Engineer: The target is a DUF6894 domain-containing protein from Methylobacteriaceae: MPRFYFDVHDGVDICDEVGRELPDRAAVREEALGVAIKLLAAEAAEAKEMTLILTVRDQSGATPLKIRLVSQIEEG

The starting nanobody is: QLQLVESGGGLVQAGGSMRLSCAASRNALQMLVGWHRQAPGKQRELVAKIAKVQKQRADSVKGRFTISRDNTKNTVYLQMNSLKVEDTAVYYCAAAELINGDHYWGQGTQVTVSS

Predicted structure:
């Protein structure tokens, strides 16, 4: 199976040096979104605005997918 | 599983310094590690975080707090200088595992700054 790497930026850059094997682009999208959501959820309540960017990188170095999640808390 | 243990908290006079330590039970180089704090009656807030090399700090502590890590000891530090009464809080170490998005939290260490 092809190997994909999930690099994350949320104010700092975290390079995925391990990766994971996934069968196709649908599986990549599902896995990447799930990981991104979990990472954002842990810290989203601590700031009025937070941006998390997950970039999927393949073995050739191409980046077939980028996920940007934004959390905004507006208080009345 | 990852265990995080904070130490180094206690009582300090305003203007003083203190260093907190967060010992991880295994290598955390592929993790985002951060310090958070929660003062009584307030929501928890990020203080500083560190990846492999890059660091980020909250604006409220810029110039006063420094995060660092010693990878040979699997330990992350928070050096706190010029402490203010407003820095009084429970300080928590947290790590986010990149591979699966899981988060781990320590038990917290109390920091009390007296005037």

Structures and binding effects here are computed rather than measured, with a model scoring each interface.

How does K49->M in CDR2 fare?

Analyst: It scores far below the starting design, which remains the incumbent. K49 forms salt bridges with target D10 and E43, hydrogen-bonds to the D10 backbone and rests against V12. With methionine, no reliable pose emerges, suggesting that these two acids need a positive partner.

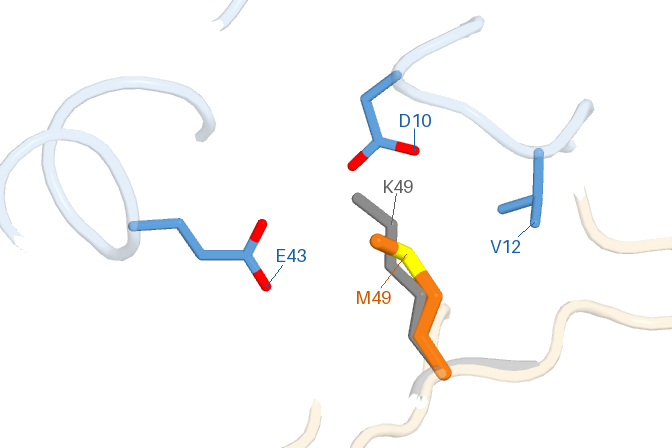
K49->M overlaid on the earlier pose, with the old side chain gray, the new one orange, and target D10, V12 and E43 blue. Each close-up shows one of several predicted models, with close polar atoms joined by dashes; the discussion ignores those that don't recur across predictions.

Engineer: What about Q54->Y, also in CDR2?

Analyst: That candidate is inferior by the score. Q54 lies against target V12 and D13, hydrogen-bonding to both the side chain and backbone of D13. Tyrosine leaves the pose uncertain, perhaps because its ring cannot reproduce the amide's paired bonds.

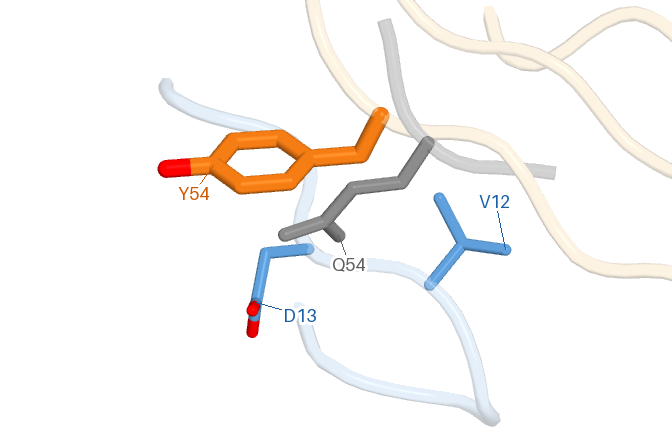
Q54->Y beside target V12 and D13.

Engineer: And Q54->L/G101->M, spanning CDR2 and CDR3?

Analyst: It scores below the incumbent, with no dependable placement. Leucine cannot make glutamine's hydrogen bonds to target D13, and methionine adds bulk where G101 only grazes target V35, K38 and L39. Either edit could be responsible.

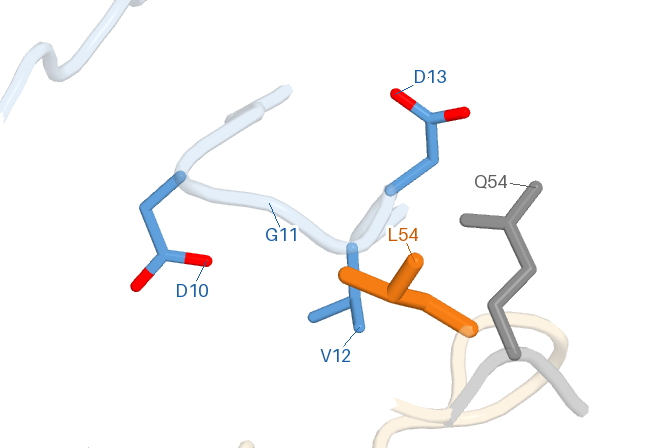
Q54->L overlaid on the earlier pose, near target D10 through D13.

Engineer: What happens with K49->Y/Q56->Y in CDR2?

Analyst: The pair is inferior by the score, and its pose is unresolved. Giving up lysine's salt bridges to target D10 and E43 is a plausible cause, although Q56, which sits against target G11, changes too.

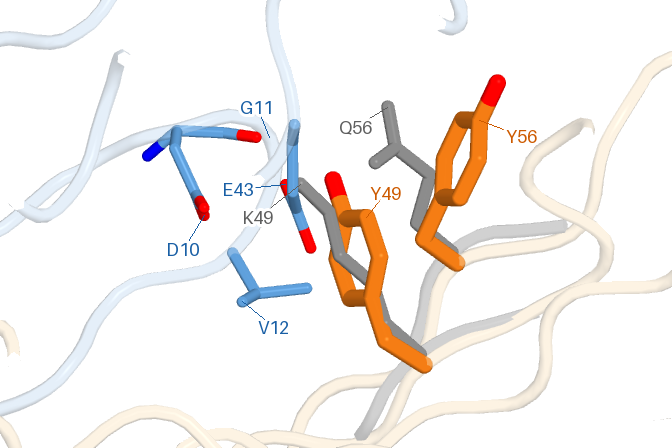
K49->Y/Q56->Y overlaid on the earlier pose, near target D10, G11, V12 and E43.

Engineer: How about Q30->R/K55->W, in CDR1 and CDR2?

Analyst: It scores about level, so the incumbent stays. Q30 touches target E17 and bonds to its backbone, whereas arginine leans on target V18. Binder position 55 only brushes target V12 with either side chain, and binder L98 loses contact with target D16.

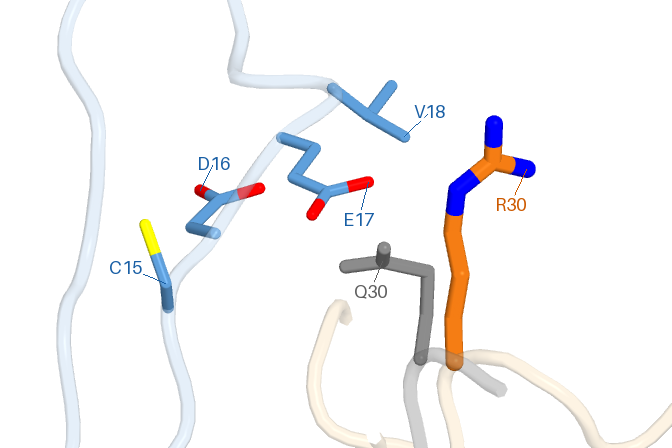
Q30->R alongside target C15 through V18.

Engineer: What does A51->G/G101->R do, in CDR2 and CDR3?

Analyst: It falls below the incumbent. Glycine removes the methyl group that meets target V12, while arginine puts a large positive side chain near target K38. Lost packing, crowding or repulsion could each matter, but there is no trustworthy pose to inspect.

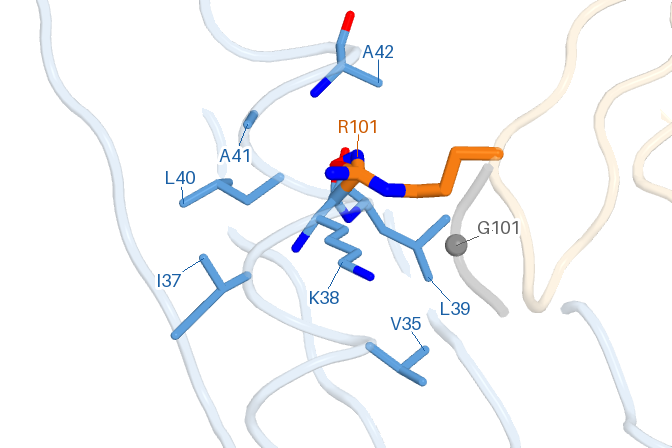
G101->R with nearby target residues including V35, K38 and L39.

Engineer: And Q56->H/I99->D, in the same two loops?

Analyst: The score is essentially unchanged, and neither edit is kept. Binder position 56 shifts from target G11 to V12. Aspartate loses isoleucine's packing against target R20, but its backbone still bonds to that arginine, which may explain the tolerance.

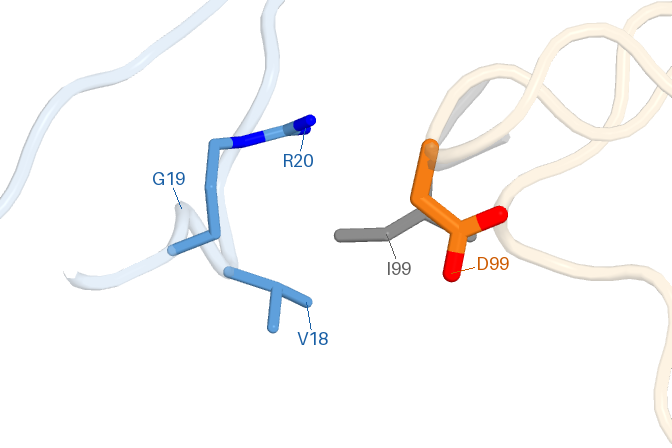
I99->D beside target V18, G19 and R20.

Engineer: What of Q30->L/N100->L, in CDR1 and CDR3?

Analyst: This candidate is inferior by the score and cannot be placed reliably. In the incumbent, Q30 bonds to the backbone of target E17, and the N100 backbone bonds to target K38. Both polar side chains become hydrophobic together, so their effects cannot be separated.

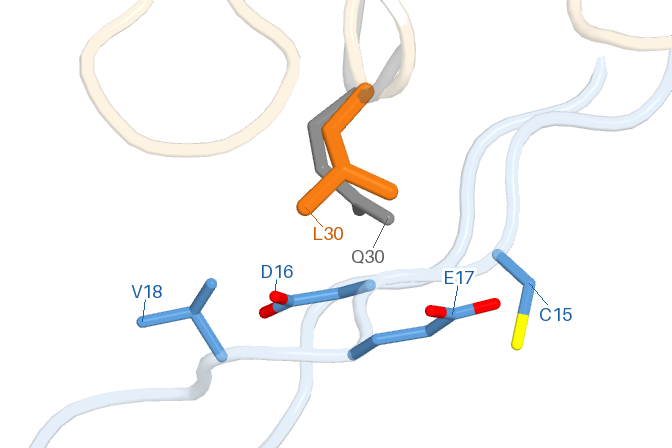
Q30->L overlaid on the earlier pose, near target C15 through V18.

Engineer: How does I99->L/N100->W in CDR3 compare?

Analyst: It scores far below the incumbent. The original residues hold target R20 and K38 through their backbones. Altered branching and a bulky indole might disturb that loop shape, though no credible pose is available to show it.

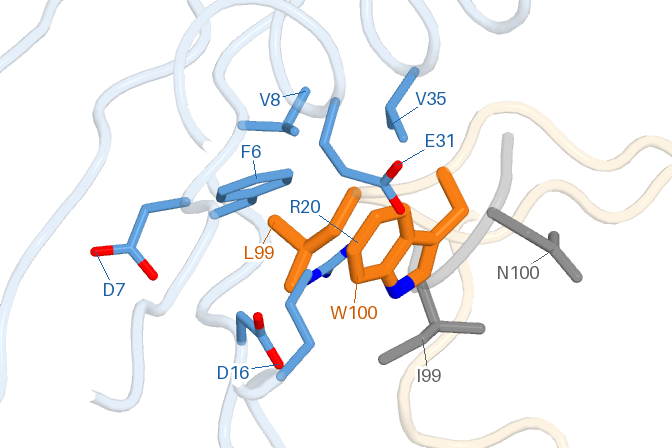
I99->L/N100->W overlaid on the earlier pose, near target residues including D16, R20 and V35.

Engineer: And N100->F/G101->N, just along the loop?

Analyst: By the score it is inferior, and its placement is uncertain. Both residues grow beside the target helix carrying K38, the partner of the N100 backbone. This turn may have little room for larger side chains.

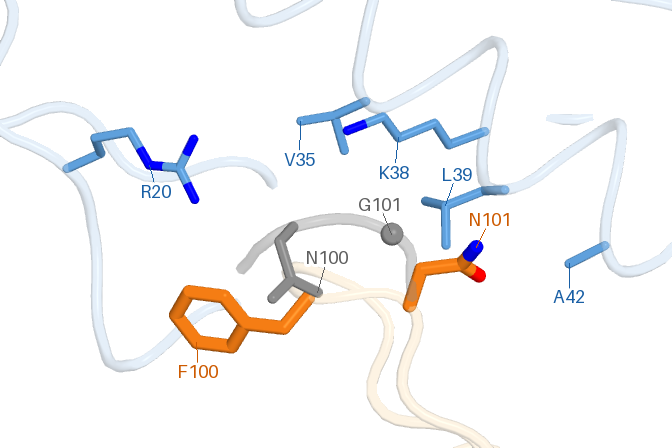
N100->F/G101->N with target R20, V35, K38, L39 and A42.

Engineer: What does I99->Q do alone?

Analyst: It scores far above the incumbent and takes its place. Glutamine keeps the backbone bond to target R20, adds hydrogen bonds to target D16 and R20, and touches V18, as binder Q30 now does too. An amide both donates and accepts hydrogen bonds, which probably suits this patch of opposite charges.

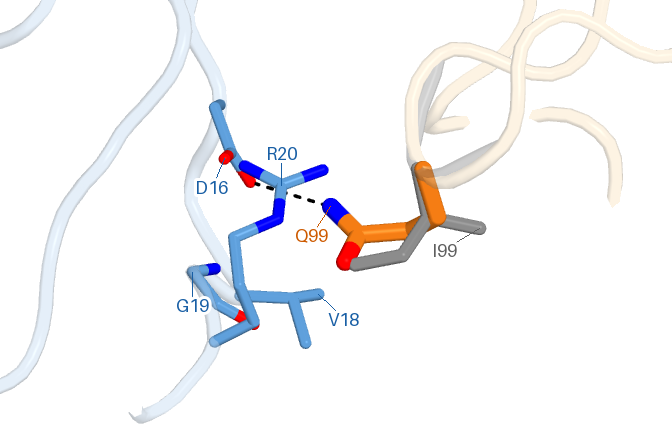
I99->Q among target D16, V18, G19 and R20.

Engineer: What about Q99->K from there?

Analyst: Lysine is inferior by the score, so Q99 stays. The backbone bond to target R20 survives, but the side-chain bonds to D16 and R20 and the V18 contact disappear. A positive charge is probably a poor match beside that arginine.

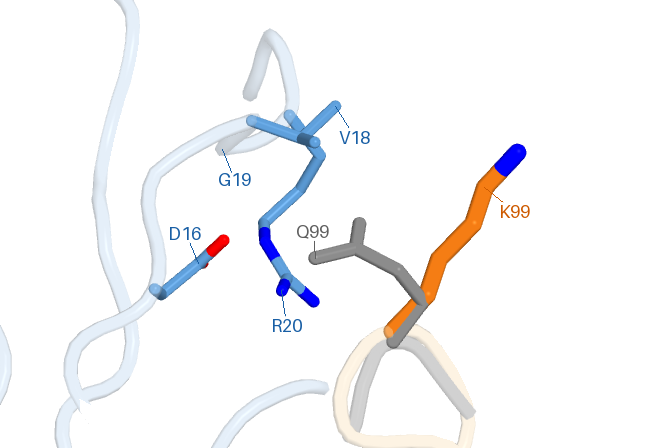
Q99->K among target D16, V18, G19 and R20.

Engineer: And A51->N in CDR2?

Analyst: It scores below the incumbent, where A51 nestles against target V12 and I14. Asparagine trades the I14 contact for a bond to the target D13 backbone, while binder Q30 and K49 lose bonds to the backbones of target C15 and D10. A small nonpolar residue seems to fit better.

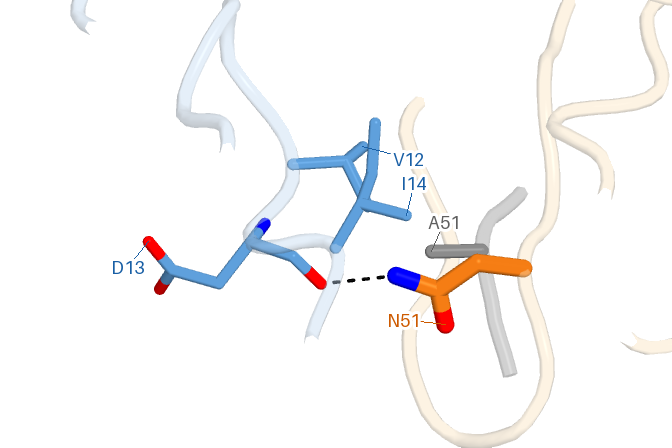
A51->N beside target V12, D13 and I14.

Engineer: How does Q56->L fare?

Analyst: It roughly ties, leaving the incumbent in place. Leucine meets target G11 just as glutamine does, so the amide appears dispensable. Some contacts of binder Q30 and K49 change, with little net effect.

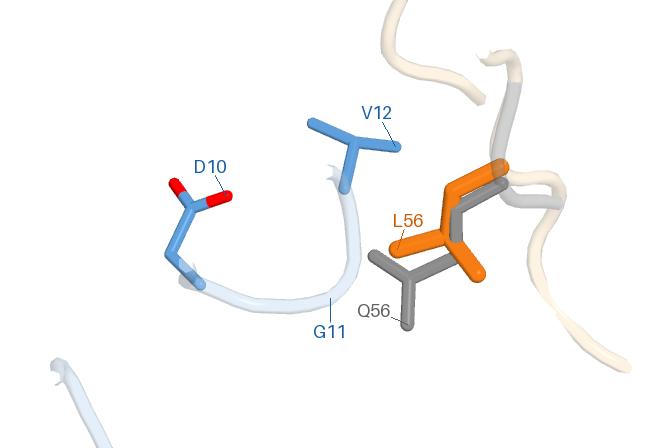
Q56->L near target D10, G11 and V12.

Engineer: What about L98->D in CDR3?

Analyst: That is far inferior by the score, with no settled pose. L98 tucks against target V8, I14 and D16. Aspartate would put a negative charge against two hydrophobic residues and another acid, which likely explains the drop.

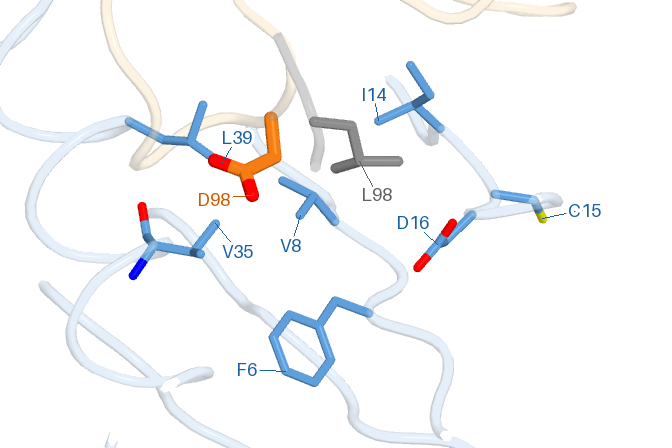
L98->D overlaid on the earlier pose, near target residues including V8, I14 and D16.

Engineer: And Q56->V/N100->G?

Analyst: The candidate scores below the incumbent. Valine touches target V12 instead of G11, and glycine preserves the backbone bond to target K38. Binder Q30 swaps a bond to target C15 for one to E17. These contacts do not clearly explain the decline.

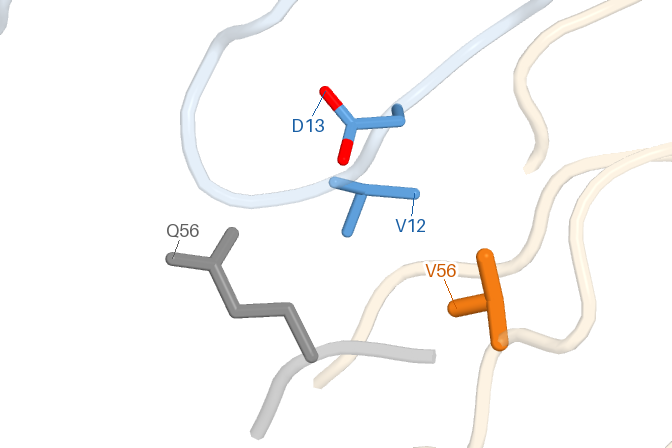
Q56->V near target V12 and D13, with the old binder overlaid on the new pose.

Engineer: What happens with M31->F/H103->W, in CDR1 and CDR3?

Analyst: It is superior by the score, and both edits join the incumbent. Where H103 touches only target A42, tryptophan spreads across L39, A42 and E43 and bonds to the K38 backbone, though binder H36 loses its E43 contact. Position 31 just skims target I14 either way. Broader coverage of the helix may explain the gain, but neither edit is isolated.

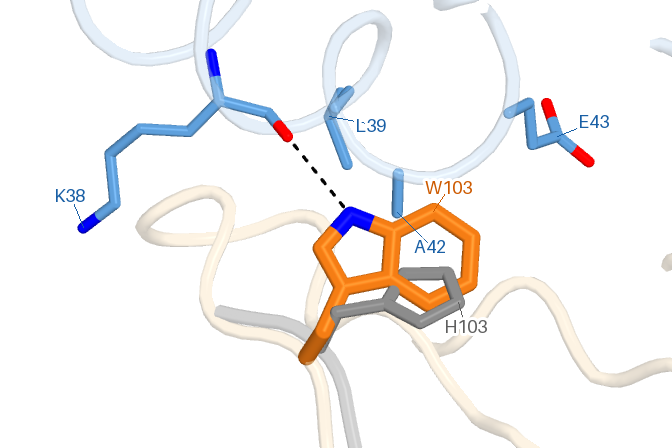
H103->W against target K38, L39, A42 and E43.

Engineer: How about Q54->D/G101->A?

Analyst: It scores far below the incumbent. Aspartate keeps the bond to the target D13 backbone but loses the one to its side chain, and brings two negative charges together. Alanine gains contact with target K38 and L39, while binder A51 loses target V12. Repulsion is a plausible cause, though alanine may contribute.

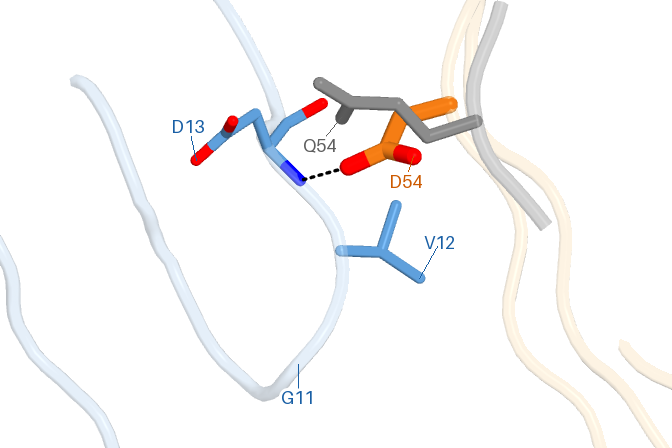
Q54->D beside target G11, V12 and D13.

Engineer: Which design comes out best overall?

Analyst: The one carrying M31->F/I99->Q/H103->W, which scores far above the start and has a confidently predicted interface: QLQLVESGGGLVQAGGSMRLSCAASRNALQFLVGWHRQAPGKQRELVAKIAKVQKQRADSVKGRFTISRDNTKNTVYLQMNSLKVEDTAVYYCAAAELQNGDWYWGQGTQVTVSS

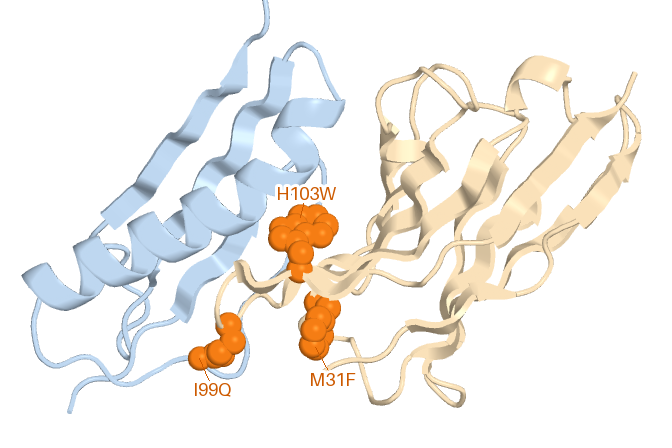
The final complex, with the target pale blue, the binder pale orange and the side chains from M31->F/I99->Q/H103->W as orange spheres.

Engineer: What does this target want from a binder?

Analyst: Along the target loop from D10 to R20, the predictions favor a positive K49 for target D10 and helix residue E43, a neutral Q54 amide for D13, a small A51 against V12 and I14, and a hydrophobic L98 against V8 and I14. Glutamine at 99 gives the clearest gain. In the final model it touches target V18 and bonds to G19 and R20, so its earlier D16 bond is less certain.

On the helical side, they favor a broad aromatic W103, seen only together with F31. Salt bridges from binder R44 and D102 to target E46 and K38 persist there, as does binder K52's to E17 on the loop, although no candidate edits them.

Binder position 56 looks more tolerant. The predictions disfavor removing the charge at 49, replacing the amide at 54, or placing asparagine at 51, an acid at 98 or lysine at 99. They also favor keeping N100 and G101, though that evidence comes entirely from paired edits.